The target is nucleoid-associated protein A2V71_04020.

Target sequence: MFDKAKQLYGLQKKARAIQKELKETEVEAKAANGLVSVVFNGEQHIQEVLIDESLLKPENKRDLEKALQQCVAEAISRVQAIASEKMKAIAGDLNIPGM

Starting antibody Fv, with heavy (H:) and light (L:) chains each numbered sequentially: VH: QVQLVQSGAEVAKPGTSVKLSCKASGWTFGHYSIQWVKQRPGQGLEWIGTINLGDGDAGYAQKFQGKATLTADKSSKTVYMHLSSLASEDSAVYYCARVRVSHQGVSPYWGQGTSVTVSS VL: DIVMTQSHLSMSTSLGDPVSITCKASQDIRSHLAWYQQKPGQSPRRLIYSASIRDIGVPDRFTGSGAGTDFTFTISSVQAEDLAVYYCQQFYSSPLTFGGGTKLEIK

The structures and binding effects described here all come from computational prediction rather than measurement.

What happens when H:Thr28→Lys puts a long, positive side chain into CDR-H1?

Result: Predicted binding is much weaker than for the starting design. H:Thr28 rests against the target's Asp52 and hydrogen-bonds to it through both backbone and side chain. With lysine, the antibody cannot be placed reliably on the target. A positive charge beside aspartate looks attractive, but lysine may be too long to reproduce threonine's close fit.

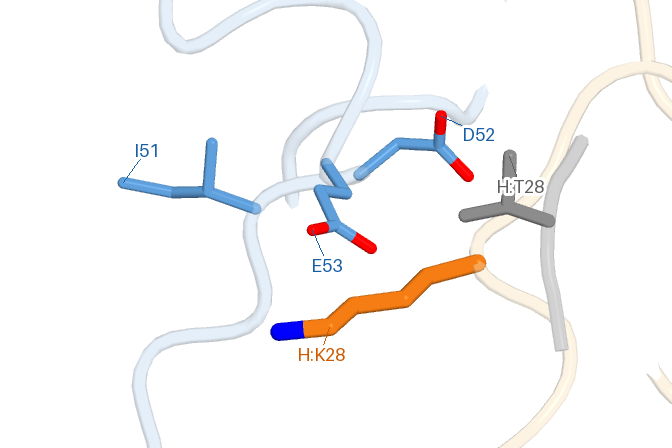
H:Thr28→Lys is laid onto the earlier pose, with the old side chain gray, the new one orange and the target's Ile51, Asp52 and Glu53 blue. The close-ups each come from a single predicted structure, whose polar contacts are dashed; the text follows the consensus of the predictions, so the two can differ.

How does the starting design, still the incumbent, respond to L:Ile56→Arg in CDR-L2?

Result: The variant ranks far lower. Isoleucine lies against the target's Arg78, whereas the new arginine forms a salt bridge with the target's Glu74. The antibody shifts, and H:Thr28 loses its hold on the target's Asp52. The new charge pair apparently cannot make up for the packing and hydrogen bonds given up.

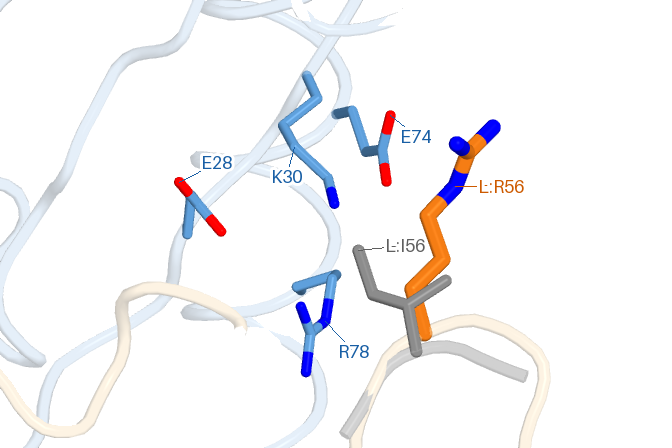
L:Ile56→Arg is shown with the target's Glu28, Lys30, Glu74 and Arg78.

What does a small, neutral side chain do in CDR-H3, as in H:Arg100→Ser?

Result: This mutation is predicted to diminish binding. Arginine makes a salt bridge with Glu48 on a target strand, while serine finds no lasting partner. The pose moves, and contacts with the target's Gly34 and Asp52 go too. Serine probably lacks both the reach and the charge that this acidic surface favors.

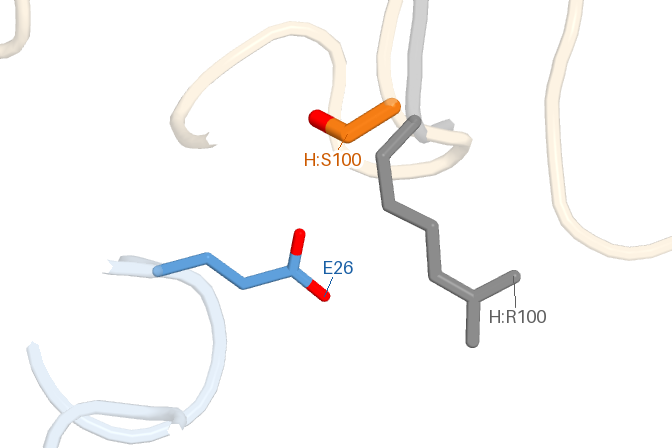
H:Arg100→Ser appears near the target's Glu26, with the old binder laid onto the new pose.

Back in CDR-H1, what follows when H:Trp27→Arg trades an aromatic ring system for a charge?

Result: The modelled interface deteriorates. Tryptophan only grazes the target's Leu35 and Asp52, and arginine is just as marginal against its Asp52 and Ser54. Yet the antibody moves, H:Val2 leaves the target's Gly34, and H:Thr28 loses its hydrogen bonds. Tryptophan may matter more for shaping its own loop than for touching the target.

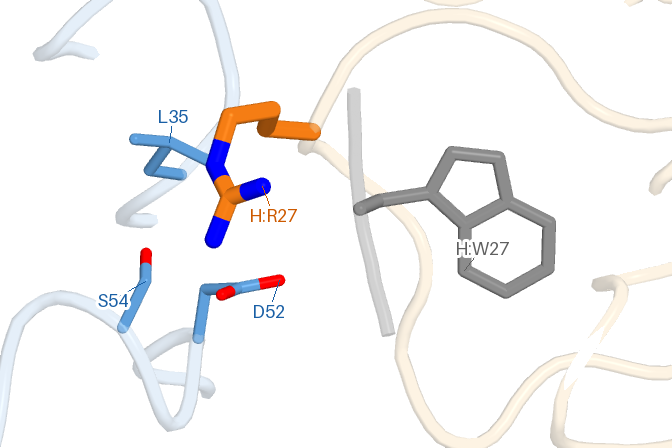
H:Trp27→Arg is drawn with the target's Leu35, Asp52 and Ser54.

One position earlier in that loop, what comes of adding a hydrophobic side chain with H:Gly26→Leu?

Result: The variant is a poorer predicted binder than the incumbent. Leucine settles against the target's Leu35, which glycine hardly reaches, but the pose changes. H:Thr28 gains packing against the target's Leu50 while losing its hydrogen bonds to Asp52, the H:Val2 contact disappears, and L:Arg30 comes near the target's Lys20, another positive charge. These wider changes seem to outweigh the local gain.

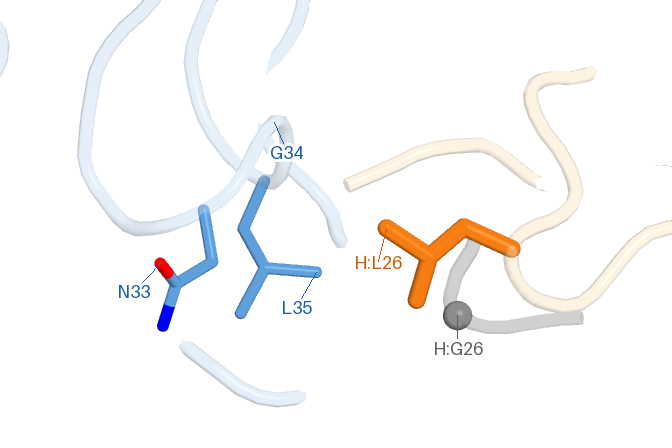
H:Gly26→Leu is shown with the target's Asn33, Gly34 and Leu35, the old binder overlaid on the new pose.

In the light-chain framework, how does L:Tyr49→Val fare?

Result: Predicted binding is far weaker. Tyrosine lies against the target's Glu26 and hydrogen-bonds to its backbone, whereas the valine variant yields no dependable binding pose. Valine has neither the ring nor the hydroxyl, so it probably supplies neither interaction. Framework residues can belong to an interface just as loop residues do.

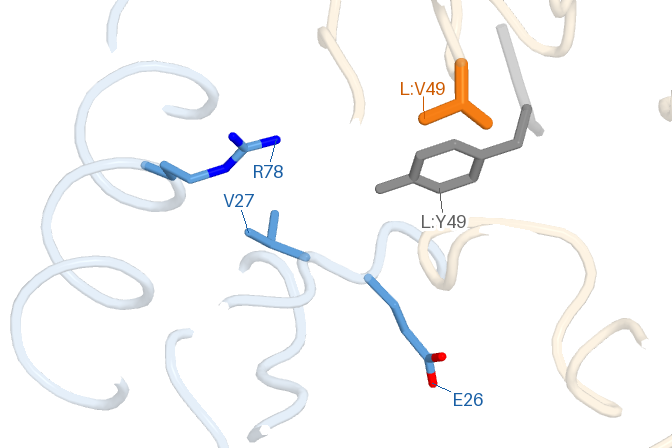
L:Tyr49→Val is pictured with the target's Glu26, Val27 and Arg78.

What if one aromatic residue replaces another in CDR-H1, through H:Trp27→Tyr?

Result: This design ranks lower than the incumbent. Tyrosine skims the target's Leu35 and Asp52 much as tryptophan does. H:Gln1 gains a backbone hydrogen bond with the target's Asn33, but packing is lost at the target's Gly34, Asp52 and Glu48. Since both arginine and tyrosine fall short, tryptophan's particular size and shape may help position the loop.

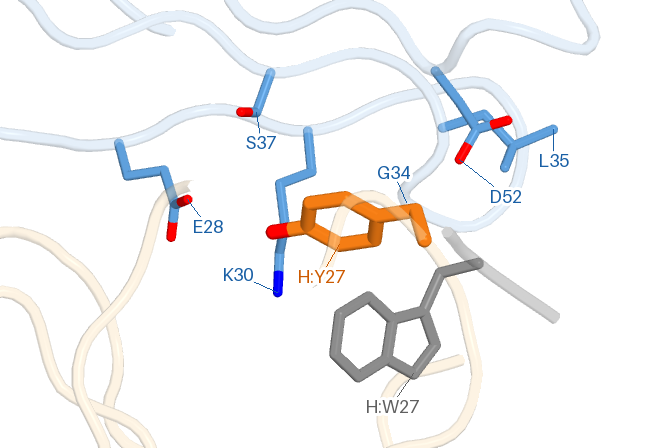
H:Trp27→Tyr is shown among target residues including Gly34, Leu35 and Asp52.

How does removing a charge from CDR-L1 with L:Arg30→Ser affect the design?

Result: The mutation is predicted to diminish binding. Arginine pairs with Glu24 on a target helix, while serine makes no persistent contact. The antibody also shifts, losing some contacts at H:Val2 and H:Thr28. As at H:Arg100, a long, positive side chain appears useful where it can reach a target glutamate.

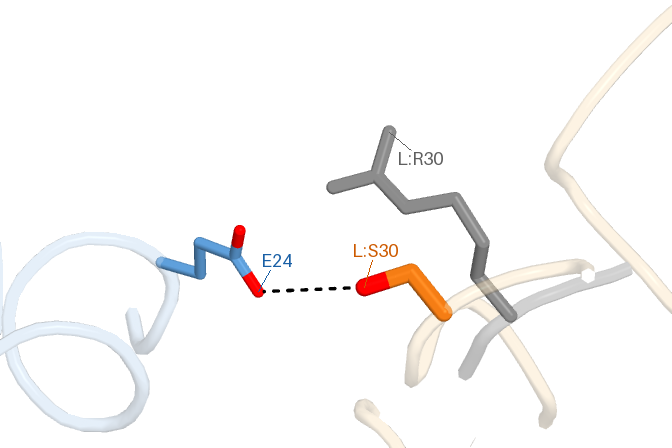
L:Arg30→Ser is drawn with the target's Glu24.

And what about adding a charge to CDR-H3 with H:Ser107→Arg?

Result: The modelled interface deteriorates sharply. Serine hydrogen-bonds to the target's Glu28 through both its backbone and its hydroxyl, but with arginine no trustworthy pose emerges. This echoes the round at H:Thr28. Where a small polar residue already sits close to an acid, there may be no room for a large one, even of complementary charge.

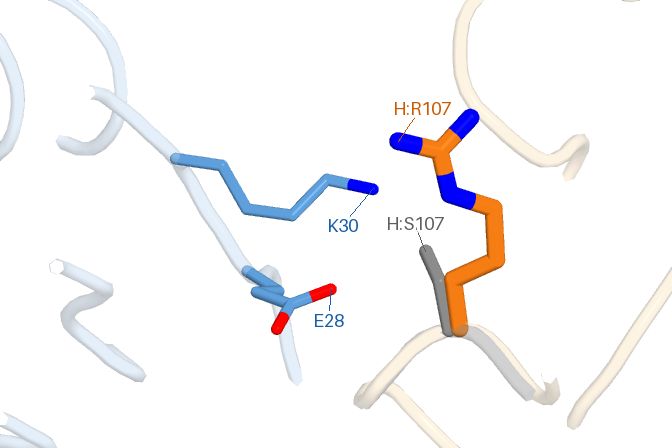
H:Ser107→Arg is laid onto the earlier pose beside the target's Glu28 and Lys30.

Returning to the framework, what does the acidic replacement L:Tyr49→Asp bring?

Result: It makes a much poorer predicted binder. Tyrosine's packing and hydrogen bond at the target's Glu26 again give way to an uncertain placement of the antibody. Aspartate might repel that glutamate, but neutral valine is also very costly, so the simpler inference is that tyrosine's ring and reach matter. The starting design remains the incumbent.

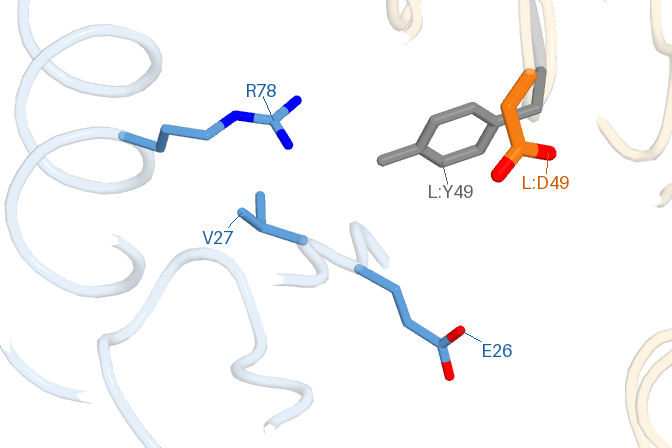
L:Tyr49→Asp is overlaid on the earlier pose with the target's Glu26, Val27 and Arg78.

What is the effect of H:Ile replacing histidine in CDR-H1, the mutation H:His31→Ile?

Result: Predicted binding is about the same, and the mutation is not kept. Both side chains lean on the target's Leu50, suggesting that either a ring or a branched hydrocarbon can cover this hydrophobic spot. A backbone hydrogen bond from H:Gly105 to the target's Glu26 is lost, without a clear net cost.

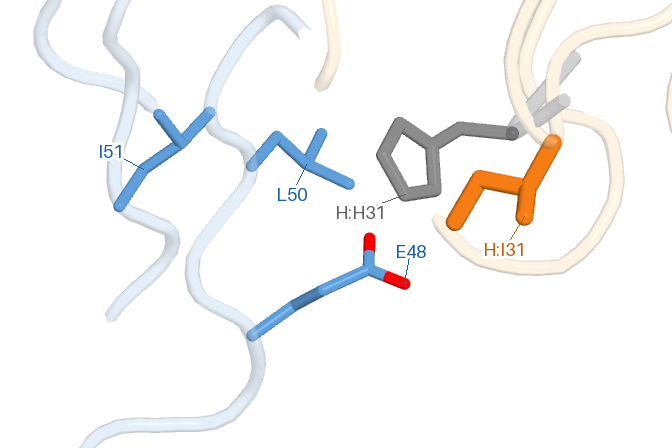
H:His31→Ile appears with the target's Glu48, Leu50 and Ile51.

In CDR-L2, how does exchanging one positive residue for another, L:Arg54→Lys, turn out?

Result: The variant ranks roughly level with the incumbent, which stays in place. Both residues hydrogen-bond to the target's Arg78 through their own backbone. That bond needs no particular side chain, which probably explains why a conservative swap matters so little.

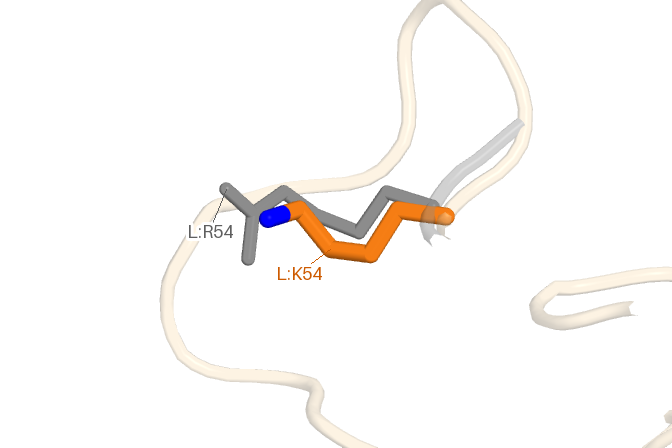
L:Arg54→Lys is shown with no target residue near enough to be drawn.

What happens when H:Val106→Pro constrains the backbone of CDR-H3?

Result: Predicted binding is stronger, and this variant becomes the incumbent. Valine touches the target's Glu28 and Leu50, while proline keeps Glu28 and exchanges Leu50 for Val39. In the shifted pose, H:Tyr32 lies against the target's Glu48 and hydrogen-bonds to it, and H:Arg100 gains a salt bridge with the target's Glu26. Proline may hold the loop in a shape that suits these acidic strands.

The H:Val2 contact and the H:Thr28 hydrogen bonds disappear, as they do in several lower-ranked variants. Their loss therefore seems affordable when other interactions take their place.

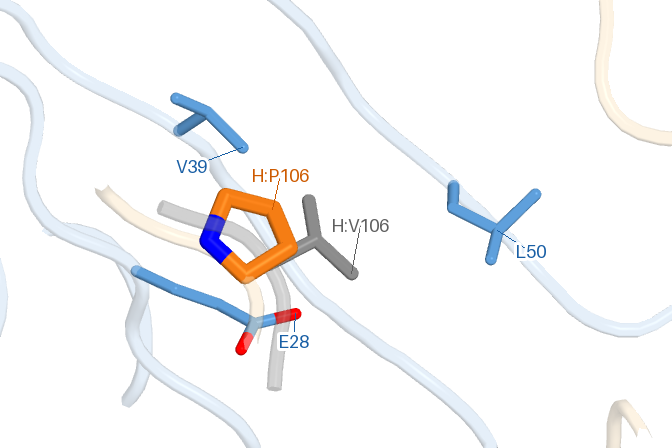
H:Val106→Pro is drawn with the target's Glu28, Val39 and Leu50.

With H:Pro106 carried forward, what does H:Gln104→Thr do in the same loop?

Result: The modelled interface improves, and the mutation joins the incumbent. Glutamine, in the proline-bearing design, hydrogen-bonds to the target's backbone at Glu24 and Glu26 and lies along Thr25 and Glu26. Threonine keeps all of this except the bond to Glu24, which gains a hydrogen bond from L:His32 instead. H:Tyr32 loses its packing against the target's Glu48. The shorter, branched side chain may make similar contacts with less flexibility while leaving room for the light chain.

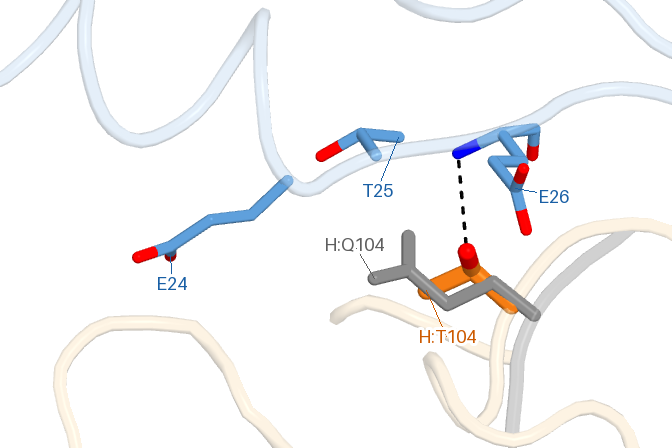
H:Gln104→Thr is shown with the target's Glu24, Thr25 and Glu26.

On top of both heavy-chain mutations, how does L:Ile53→Phe in CDR-L2 perform?

Result: It ranks lower than the incumbent and is dropped. Isoleucine by now rests against Ile82 on a target helix, and phenylalanine meets the same residue. H:Arg100 gains packing against the target's Glu26, but L:His32 loses its hydrogen bond to the target's Glu24. The larger ring may nudge the light chain, though the contacts do not settle the cause.

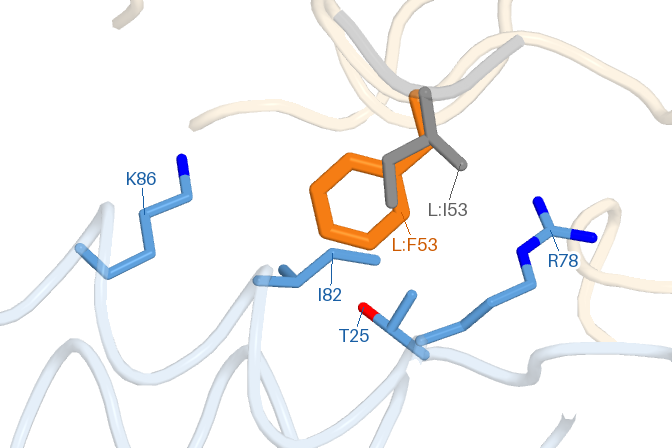
L:Ile53→Phe is pictured with the target's Thr25, Arg78, Ile82 and Lys86.

The best design overall combines H:Val106→Pro and H:Gln104→Thr. It is a far better predicted binder than the starting antibody, and its interface is modelled with confidence.

Final sequences: VH: QVQLVQSGAEVAKPGTSVKLSCKASGWTFGHYSIQWVKQRPGQGLEWIGTINLGDGDAGYAQKFQGKATLTADKSSKTVYMHLSSLASEDSAVYYCARVRVSHTGPSPYWGQGTSVTVSS VL: DIVMTQSHLSMSTSLGDPVSITCKASQDIRSHLAWYQQKPGQSPRRLIYSASIRDIGVPDRFTGSGAGTDFTFTISSVQAEDLAVYYCQQFYSSPLTFGGGTKLEIK

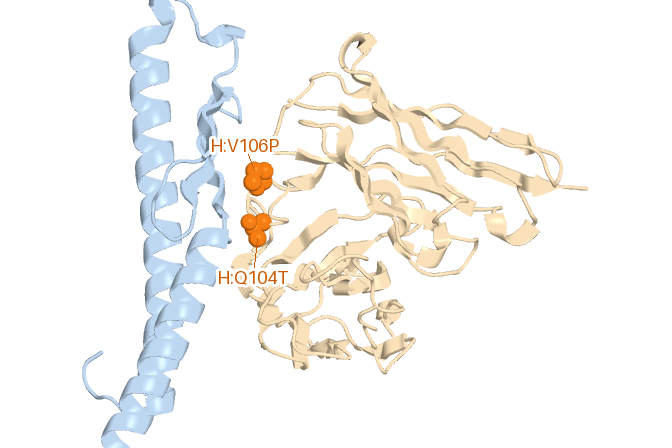
The whole final complex shows the target in pale blue and the binder in pale orange, with H:Thr104 and H:Pro106 as orange spheres.

Taken together, the predictions favor a binder that meets the target's Glu24, Glu26 and Glu48 with well-placed positive charges and hydrogen bonds. The target's Glu26 is the hub: H:Thr104, H:Gly105 and L:Tyr49 bond to its backbone, H:Ser102 also hydrogen-bonds to it, and H:Arg100 forms salt bridges with both it and Glu48. H:Tyr32 adds a bond to the target's Glu48, while L:Arg30 and L:His32 engage its Glu24.

The preferred side chains are proline at H:106, compact threonine at H:104, arginine at H:100 and L:30, tyrosine at L:49, and isoleucine for packing at L:53 and L:56. In the starting design, H:31 tolerates isoleucine and L:54 tolerates lysine, while H:Gly26 and H:Trp27 outrank the replacements tried.

The predictions argue against shortening the salt-bridging arginines, stripping the ring from L:Tyr49 or enlarging L:Ile53. They also discourage adding positive charge merely because acids are nearby: lysine at H:28 and arginine at H:107 or L:56 each greatly weaken predicted binding of the starting design. On this target, charge appears to help only where the side chain also fits.